The starting design was a 69-residue minibinder that lay with two helices against TsaE, a tRNA threonylcarbamoyladenosine biosynthesis protein from Pseudomonadota. All structures and binding effects described here were predicted by computation, and none was measured.

Target sequence: MLLPDIDATRDLAASLAPLARRGDVIGLVGPLGAGKTTFARSFIGALGGTDLVPSPTWSLVEQHATGAGDVWHFDLHRLERADDVWELGLEDALADGITLIEWPEIVERLLPPARLTLRLDHAGTGRTVTLEPGATWGSRLQEVARDG

Starting binder sequence: MLTPRERRILRRRRRVFRYRRRLARRPPDPEEFAAYMLRTVRFYRRRLPPGVPLPYFRLRDGRYVLAYL

The two are predicted to dock like this:
């Protein structure tokens, strides 16, 4: 799928946010500048109604209260050891929250297989996204496509 | 008296605080780090009873000081 500009990334996030449930994990895979953080901010904004959402960089994790529950936003780009993710609160996130993870590869073995993965990449002045649904996401995504 | 859920939250918050203390050794900006600590402790404050002290680092005169919320 082509995302021609930043607004297309925001619209995708707004379309997916209402589908999220407690315990869900969304992995955001792609190079720097591929739109992972833009997607995450917009997803959280759609759930909380705020336009200004702090994003983790050096902090590795931000936590947000929303109407759909707690959203945990991880950016693991600078994570040195996979096991440190537990000290960042991943166990709480998986148990009670909605989890967004940028750069999930280092902890992939710790994540539920029934997760959604968004694979983002550069495409000229825009971006591409591939949605890789785990077991519970396939039917939810079909509902959005029918309504869109 | 904490519920079982609140006890789990507090234990995990203590572990998270210790990890974030390690980050204080090399923050990219002291004011950004202090703001992050405050956002994090406020997140846990809302989930724990008011009698449970929650440590965080505050920036005062260019130095980190330990405070409680």
């Amino acid at each position: 799928m082509l995302l021609p500009d930043i607004d297309a990334t925001r619209d995708l996030a707004a379309s997916l946010a209402p589908l999220a449930r407690r315990g869900d994990v969304i992995g955001l895979v792609g190079p720097l500048g591929a739109g992972k953080t833009t997607f995450a901010r917009s997803f959280i904004g759609a759930l909380g109604g705020t336009d200004l959402v702090p994003s983790p960089t050096w902090s590795l994790v931000e936590q947000h209260a929303t109407g759909a529950g707690d959203v945990w936003h991880f950016d693991l780009h600078r994570l040195e050891r996979a096991d440190d993710v537990w000290e960042l609160g991943l166990e709480d996130a998986l148990a009670d929250g909605i989890t967004l993870i940028e750069w999930p590869e280092i902890v992939e073995r710790l994540l539920p297989p029934a997760r959604l993965t968004l694979r983002l990449d550069h495409a000229g002045t825009g971006r591409t996204v591939t949605l890789e649904p785990g077991a519970t996401w396939g039917s939810r995504l079909q509902e959005v496509a029918r309504d869109g | 008296m904490l519920t079982p859920r609140e006890r789990r939250i507090l234990r995990r918050r203590r572990r998270v605080f210790r990890y974030r203390r390690r980050l204080a050794r090399r923050p990219p900006d002291p004011e950004e780090f202090a703001a992050y600590m405050l956002r994090t402790v406020r997140f846990y404050r809302r989930r724990l009873p008011p009698g449970v002290p929650l440590p965080y680092f505050r920036l005062r005169d260019g130095r980190y000081v330990l405070a409680y919320l």

On the binder's first helix, Arg12, Arg15 and Arg22 formed salt bridges with an acidic stretch of the target comprising Asp84, Glu91 and Asp92. Binder Tyr19 rested on target Asp84, Glu87 and Leu88, and binder Leu23 on target Ser59. Pro28 in the connecting loop joined Phe33 and Tyr36 of the second helix around the target's Trp58. Farther along, binder Arg39, Phe43 and Arg47 met target strands bearing Glu62, Gln63 and Asp70.

Every edit was made to the binder, and each design was built on and compared with the baseline, the best design up to that point.

The first design, p.Pro30Leu, replaced a second-helix proline that had no steady contact with the target. It was predicted to weaken binding. No reliable pose emerged, so contacts could not explain the result, though proline's rigidity may have helped set the start of the helix.

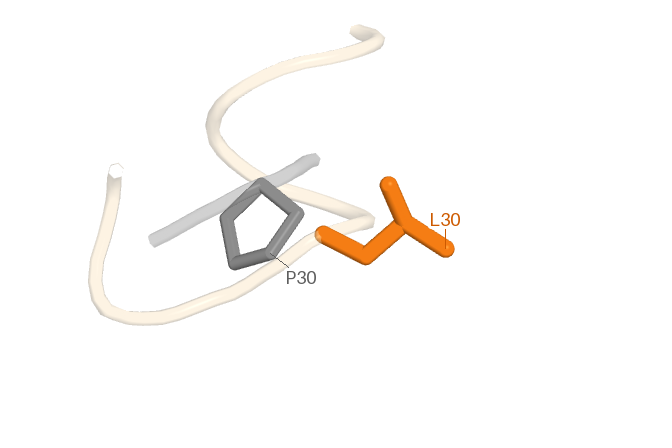
The p.Pro30Leu edit overlaid on the baseline pose, with no target residue near enough to draw; close-ups show old side chains in gray, new ones in orange and target residues in blue. The close-ups each come from a single predicted structure, whose polar contacts are dashed; some don't hold up in repeat predictions, and the text doesn't count them.

In p.Arg20Met, the edit fell on a first-helix arginine that only grazed target Val61, Gln63 and Leu88. This design was less likely to bind, by the model, and could not be placed with confidence. Methionine retained much of the length but lacked the charged, hydrogen-bonding tip, which may have mattered more than the light contact suggested.

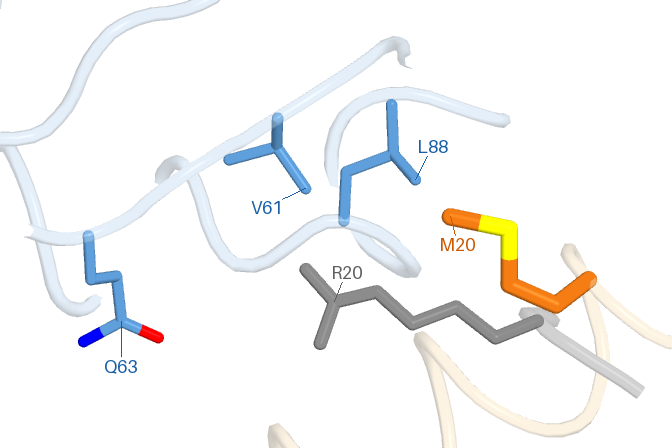
The p.Arg20Met edit beside target Val61, Gln63 and Leu88.

Arg13, also on the first helix, made no lasting target contact before p.Arg13Ala. The edit was predicted to boost binding and entered the baseline. Ala13 stayed clear of the target too, so any benefit was probably indirect: alanine favors helices, and it removed a charge from a crowded run of arginines.

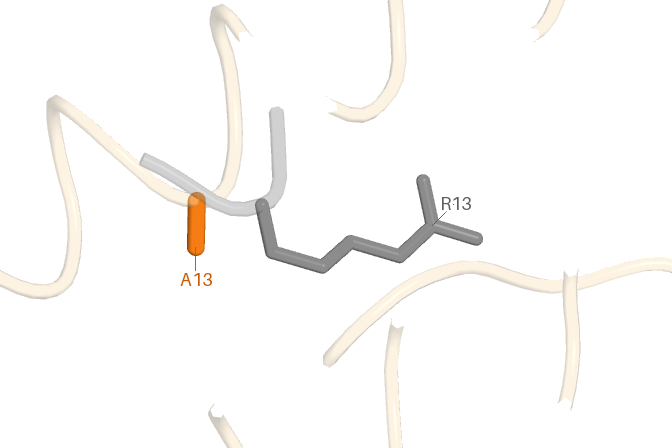
The p.Arg13Ala edit, with no target residue close enough to show.

The design p.Glu32Lys + p.Tyr44Phe changed two second-helix residues. Glu32 had packed against and hydrogen-bonded to target Trp58, and Tyr44 had done the same with target Asp92. Together the edits were predicted to diminish binding sharply, and the pose became uncertain. Lysine could not accept a hydrogen bond and phenylalanine lacked the hydroxyl, so either loss could have been responsible.

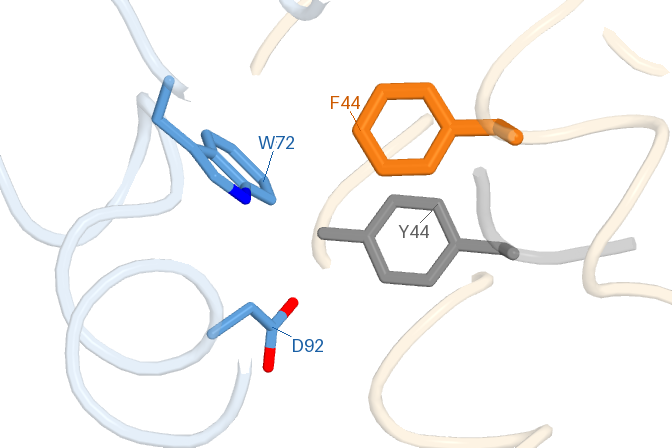
The p.Tyr44Phe edit near target Trp72 and Asp92.

With p.Pro27Arg, a loop proline that did not consistently touch the target became arginine. The model made this design far more likely to bind, and it became the baseline. Arg27 had no steady contact either, leaving the gain unexplained at the interface. A freer loop, or added positive charge near an acidic target, may have contributed.

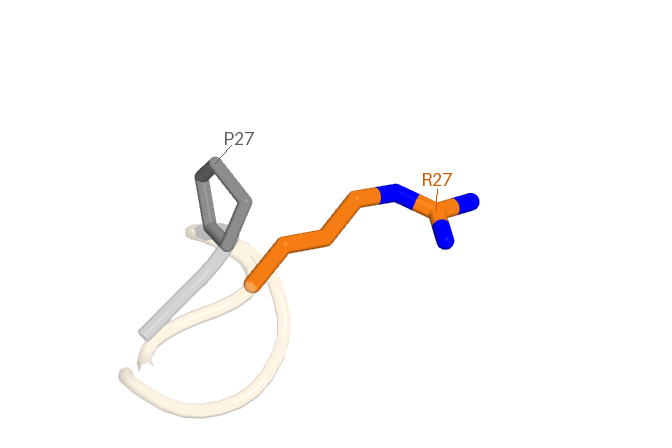
The p.Pro27Arg edit, with no target residue within drawing range.

Next came p.Tyr19Phe + p.Asp29Ala. Tyr19 had lain on target Asp84, Glu87 and Leu88 and hydrogen-bonded to Asp84, while Asp29 in the loop had no regular partner. The pair was predicted to strengthen binding, and both edits were kept. Phe19 preserved the packing without the hydrogen bond, and Ala29 remained off the interface. The ring thus seemed more useful than its hydroxyl, although the gain could equally have come from removing Asp29's negative charge.

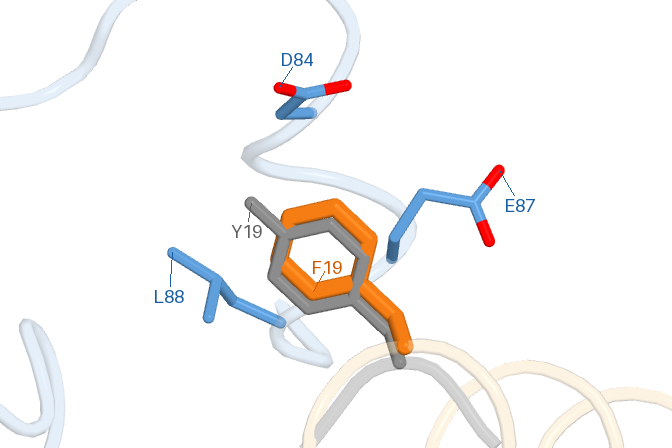
The p.Tyr19Phe edit against target Asp84, Glu87 and Leu88.

Two second-helix tyrosines were shortened in p.Tyr36Ser + p.Tyr44Val. Tyr36 had packed on target Trp58, Ser59 and Glu62 and hydrogen-bonded to the backbone of Ser59 and Val61; Tyr44 had held target Asp92. Binding was predicted to weaken greatly. Ser36 made hydrogen bonds to Ser59 and Glu62 but lost the packing, and Val44 fell out of contact. The pose shifted, giving the first helix some new contacts while binder Arg20 lost its bonds to target Gln63 and Leu88. The small side chains probably could not fill the space the rings had occupied.

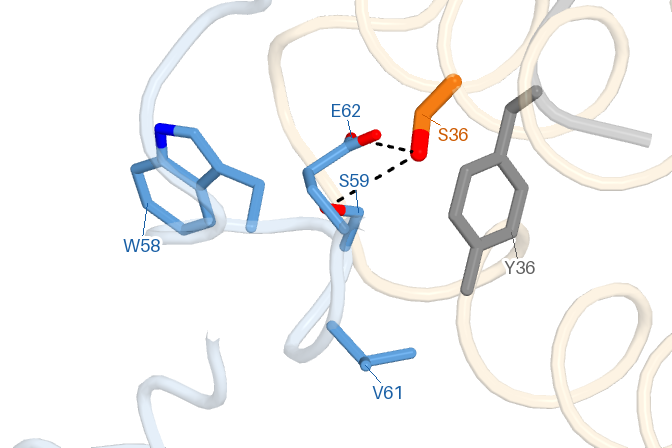
The p.Tyr36Ser edit among target Trp58, Ser59, Val61 and Glu62.

The p.Val16Arg edit enlarged a first-helix residue that lightly brushed target Trp86, Glu87, Leu88 and Gly89. By the model, the design was much less likely to bind. Arg16 packed on Leu88, and binder Arg22 and Phe43 picked up contacts, but Arg20 lost its hydrogen bonds to target Gln63 and the Leu88 backbone, as did Tyr36 to the Ser59 backbone. The long side chain may have crowded Arg20, one helical turn away.

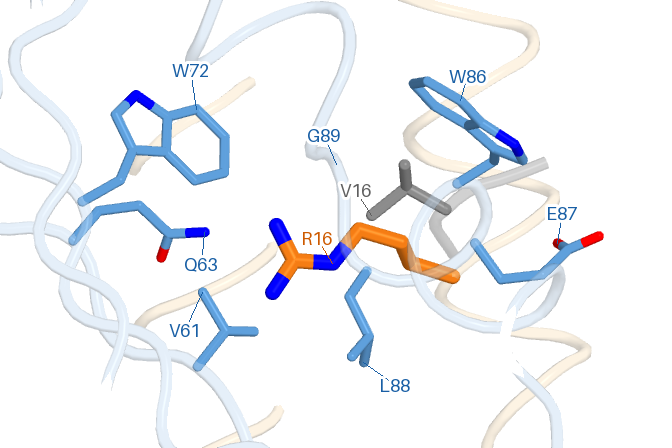
The p.Val16Arg edit with nearby target residues, including Trp86, Glu87, Leu88 and Gly89.

In p.Arg20Tyr + p.Tyr44Ile, both outgoing residues were hydrogen-bond donors: Arg20 to target Gln63 and the Leu88 backbone, and Tyr44 to Asp92, against which it also packed. The combination was predicted to diminish binding severely. The model found no convincing placement. A rigid tyrosine presumably could not mimic arginine's reach, and isoleucine offered no polar group, but their effects could not be separated.

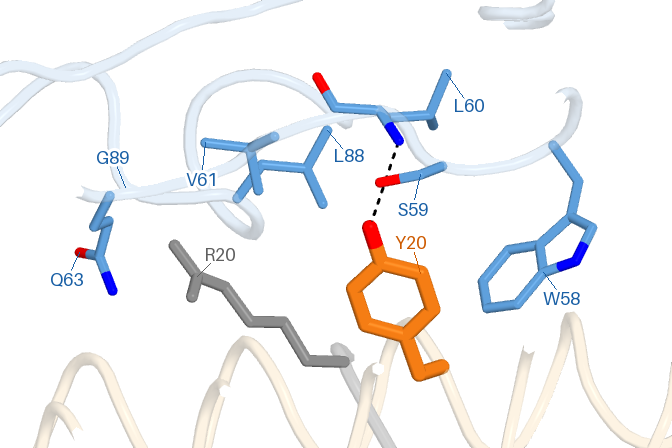
The p.Arg20Tyr edit with surrounding target residues, including Val61, Gln63 and Leu88.

Leu38 sat on the second helix without a stable target contact, and p.Leu38Glu made it acidic. A weakening of binding was predicted. Glu38 also stayed off the target, and the added packing of binder Phe43 on target Gln63 did not explain the decline. Extra negative charge may have suited this acidic target poorly, or the leucine may have supported the binder's fold.

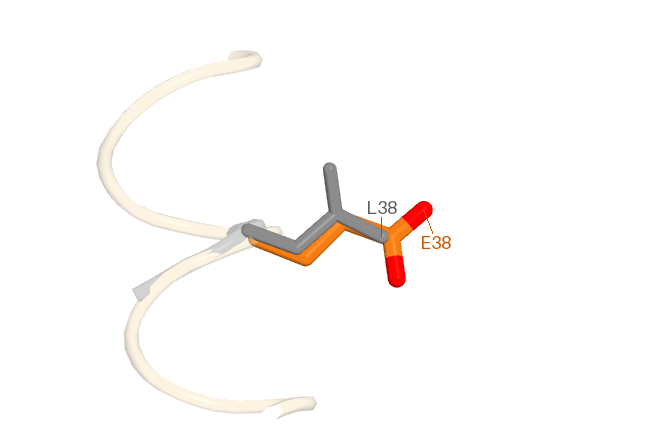
The p.Leu38Glu edit, with no target residue near enough to appear.

The design p.Arg26His + p.Tyr36His introduced two histidines. Loop residue Arg26 had rested on target Trp58 and Leu60, while Tyr36 had packed on Trp58, Ser59 and Glu62 and bonded to the neighboring backbone. This design was more likely to bind, by the model, and took over as the baseline. His26 left the interface, whereas His36 kept the packing and hydrogen-bonded to Glu62 instead of the backbone. Binder Ala24 and Arg27 now reached Trp58, and Leu23 reached Leu60. The binder seemed to fit more closely around this target loop, though neither edit could be credited alone.

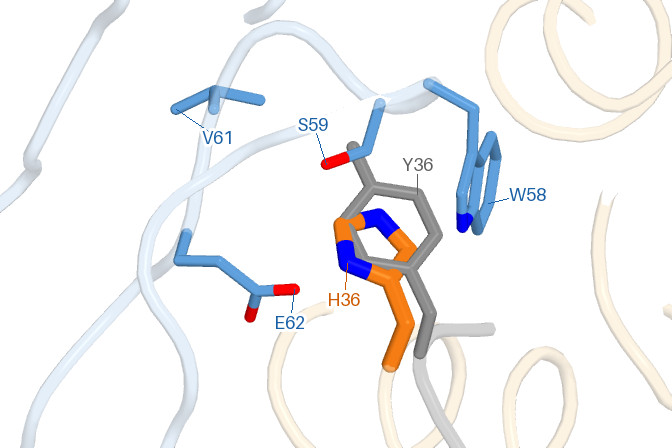
The p.Tyr36His edit beside target Trp58, Ser59, Val61 and Glu62.

Two phenylalanines were exchanged in p.Phe19Val + p.Phe33Met. Phe19 had covered target Asp84, Glu87 and Leu88, and Phe33 had leaned on target Trp58. The edits were predicted to weaken binding substantially. Val19 touched only Glu87, Met33 still met Trp58, and binder Leu23 lost target Leu60. Valine looked too small to span the ring's patch, although methionine may also have been a poorer partner for tryptophan.

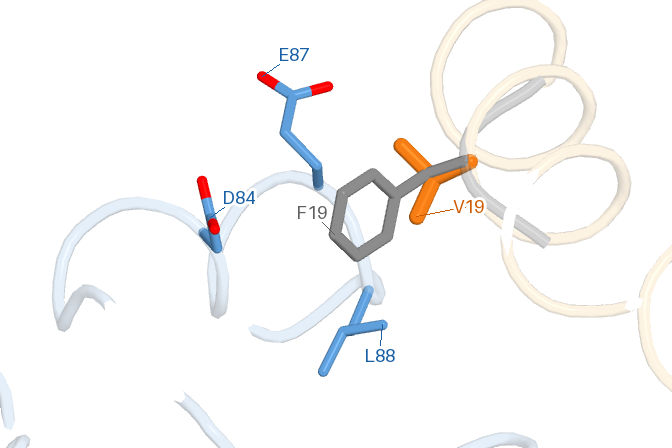
The p.Phe19Val edit facing target Asp84, Glu87 and Leu88.

The edit p.Thr40Ser removed a methyl group from a second-helix residue in marginal contact with target Gln63. It was predicted to diminish binding. Ser40 gained a hydrogen bond to Gln63 and binder His36 touched target Val61, but Leu23 slipped off target Leu60, and Ala24 and Arg27 off Trp58. The new bond apparently did not repay the lost packing.

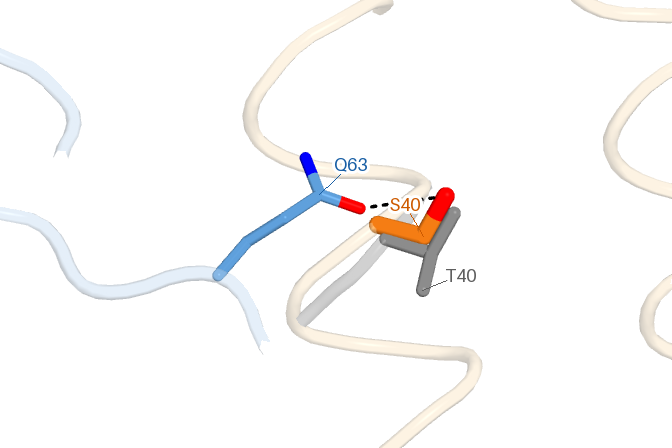
The p.Thr40Ser edit next to target Gln63.

Both positions grew in p.Ala24Lys + p.Phe43Trp. Ala24, on the first helix, had touched target Trp58, and Phe43, on the second, had nestled against target Asp70, Trp72 and Asp92. The model rated the design far less likely to bind. The pose moved, Lys24 made no steady contact, and Trp43 lay on Gln63 and Asp70, away from Trp72 and Asp92. Either larger side chain may have outgrown its site.

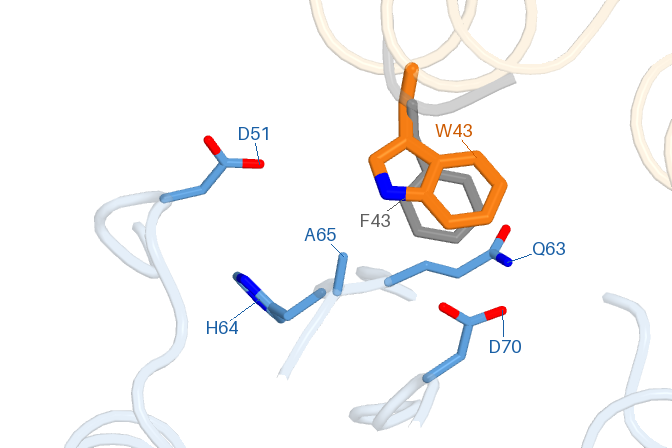
The p.Phe43Trp edit, with the old binder overlaid on the new pose, near target residues including Gln63 and Asp70.

The single edit p.Phe43Leu put an aliphatic side chain in place of the ring that met target Asp70, Trp72 and Asp92. Binding was predicted to weaken markedly, and no dependable pose remained. Hydrophobicity alone seemed insufficient here, perhaps because phenylalanine's size and flat face fitted against Trp72.

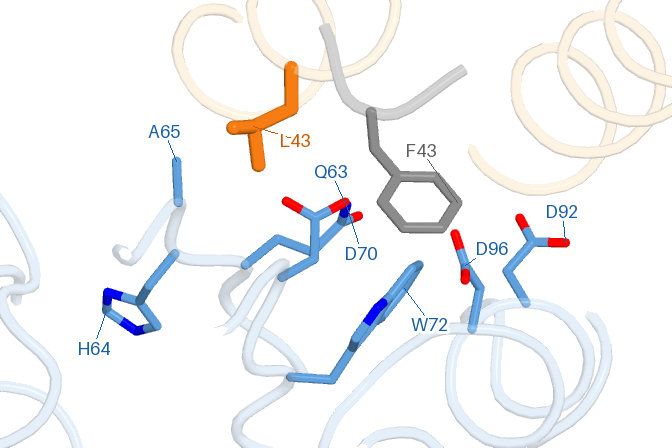
The p.Phe43Leu edit amid target residues including Asp70, Trp72 and Asp92.

In p.Thr40Asn + p.Phe43His, the threonine skimming target Gln63 changed along with that same phenylalanine. The design was much less likely to bind, by the model, which could not settle on a pose. Histidine kept a ring, but a smaller, more polar one that may have packed poorly on Trp72. Asn40 could also have contributed.

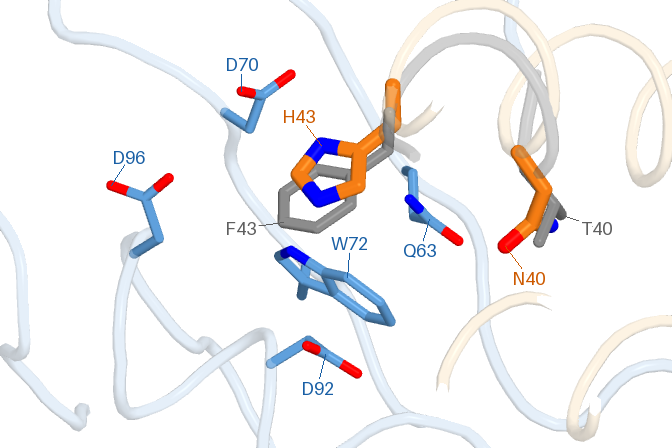
The p.Thr40Asn + p.Phe43His edits overlaid on the baseline pose, with target Gln63, Asp70, Trp72, Asp92 and Asp96.

Arg46 on the second helix formed a salt bridge with target Asp70 before p.Arg46Tyr. The prediction was for diminished binding. Tyr46 had no steady contact, and although binder His36 gained target Val61, the packing of Leu23 on Leu60 and of Ala24 and Arg27 on Trp58 disappeared. Losing the charge pair probably loosened the fit beyond its own site.

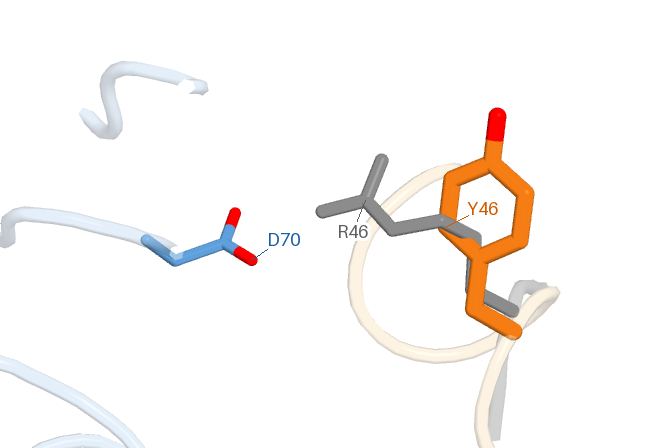
The p.Arg46Tyr edit near target Asp70.

The design p.Arg20Phe + p.Arg27Leu made two arginines hydrophobic. Arg20 had packed on target Leu88 and bonded to its backbone, and Arg27 had lain against target Trp58. The pair was predicted to weaken binding greatly, with no trustworthy pose. Phenylalanine could not supply the backbone bond, consistent with the other replacements of Arg20, but Leu27 may have shared the blame.

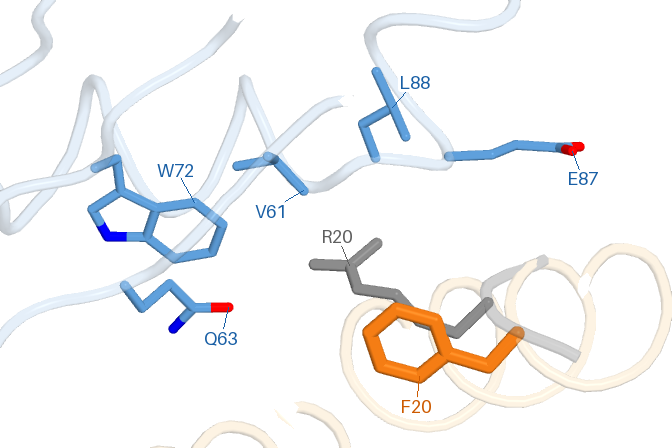
The p.Arg20Phe edit overlaid on the baseline pose, near target Val61, Gln63, Trp72, Glu87 and Leu88.

With p.Phe33Ile + p.His36Lys, two rings bordering target Trp58 were replaced; His36 had also packed on Ser59 and Glu62 and hydrogen-bonded to the latter. By the model, binding became far less likely, and the binder's position was unresolved. Lysine could in principle have paired with Glu62, so the result suggested that ring packing mattered at one or both positions.

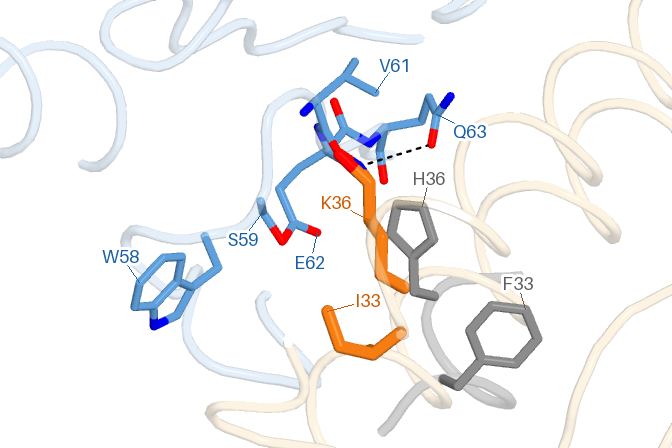
The p.Phe33Ile + p.His36Lys edits around target Trp58, Ser59, Val61, Glu62 and Gln63.

The best design overall carried p.Arg13Ala + p.Tyr19Phe + p.Arg26His + p.Pro27Arg + p.Asp29Ala + p.Tyr36His. It was far more likely to bind than the starting design, by the model, and its interface was predicted with confidence.

Final binder sequence: MLTPRERRILRRARRVFRFRRRLARHRPAPEEFAAHMLRTVRFYRRRLPPGVPLPYFRLRDGRYVLAYL

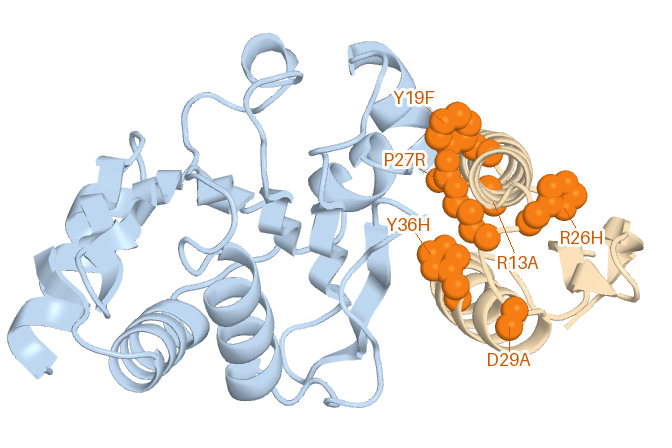
The final complex, with the target in pale blue, the binder in pale orange and side chains that differ from the start as orange spheres.

The predictions favored a binder that combined close packing with positive charges facing the target's acids. Around target Trp58, that meant Leu23, a small Ala24, Arg27 and Pro28, with Glu32 as a hydrogen-bond partner and rings at positions 33 and 36. Along the target helix bearing Leu88, it meant a compact Val16, an aromatic residue at 19 and Arg20 bonding to the backbone. Beside target Trp72, the preference was for phenylalanine at 43 and a tyrosine at 44 that bonded to Asp92, though Tyr44 was only ever changed alongside other residues. Binder Arg12 paired with target Glu91 and Asp92, Arg39 with Glu62, and Arg46 and Arg47 with Asp70; of these, only Arg46 was tested.

Away from direct contact, the predictions favored alanine at 13 and replacing proline with arginine at 27, while retaining Pro30 and Leu38. They argued against a long side chain at 16, replacing Arg20 or Phe43, neutralizing Arg46, exchanging interface rings for small or aliphatic side chains, and gaining a hydrogen bond at the expense of packing around the target's Trp58.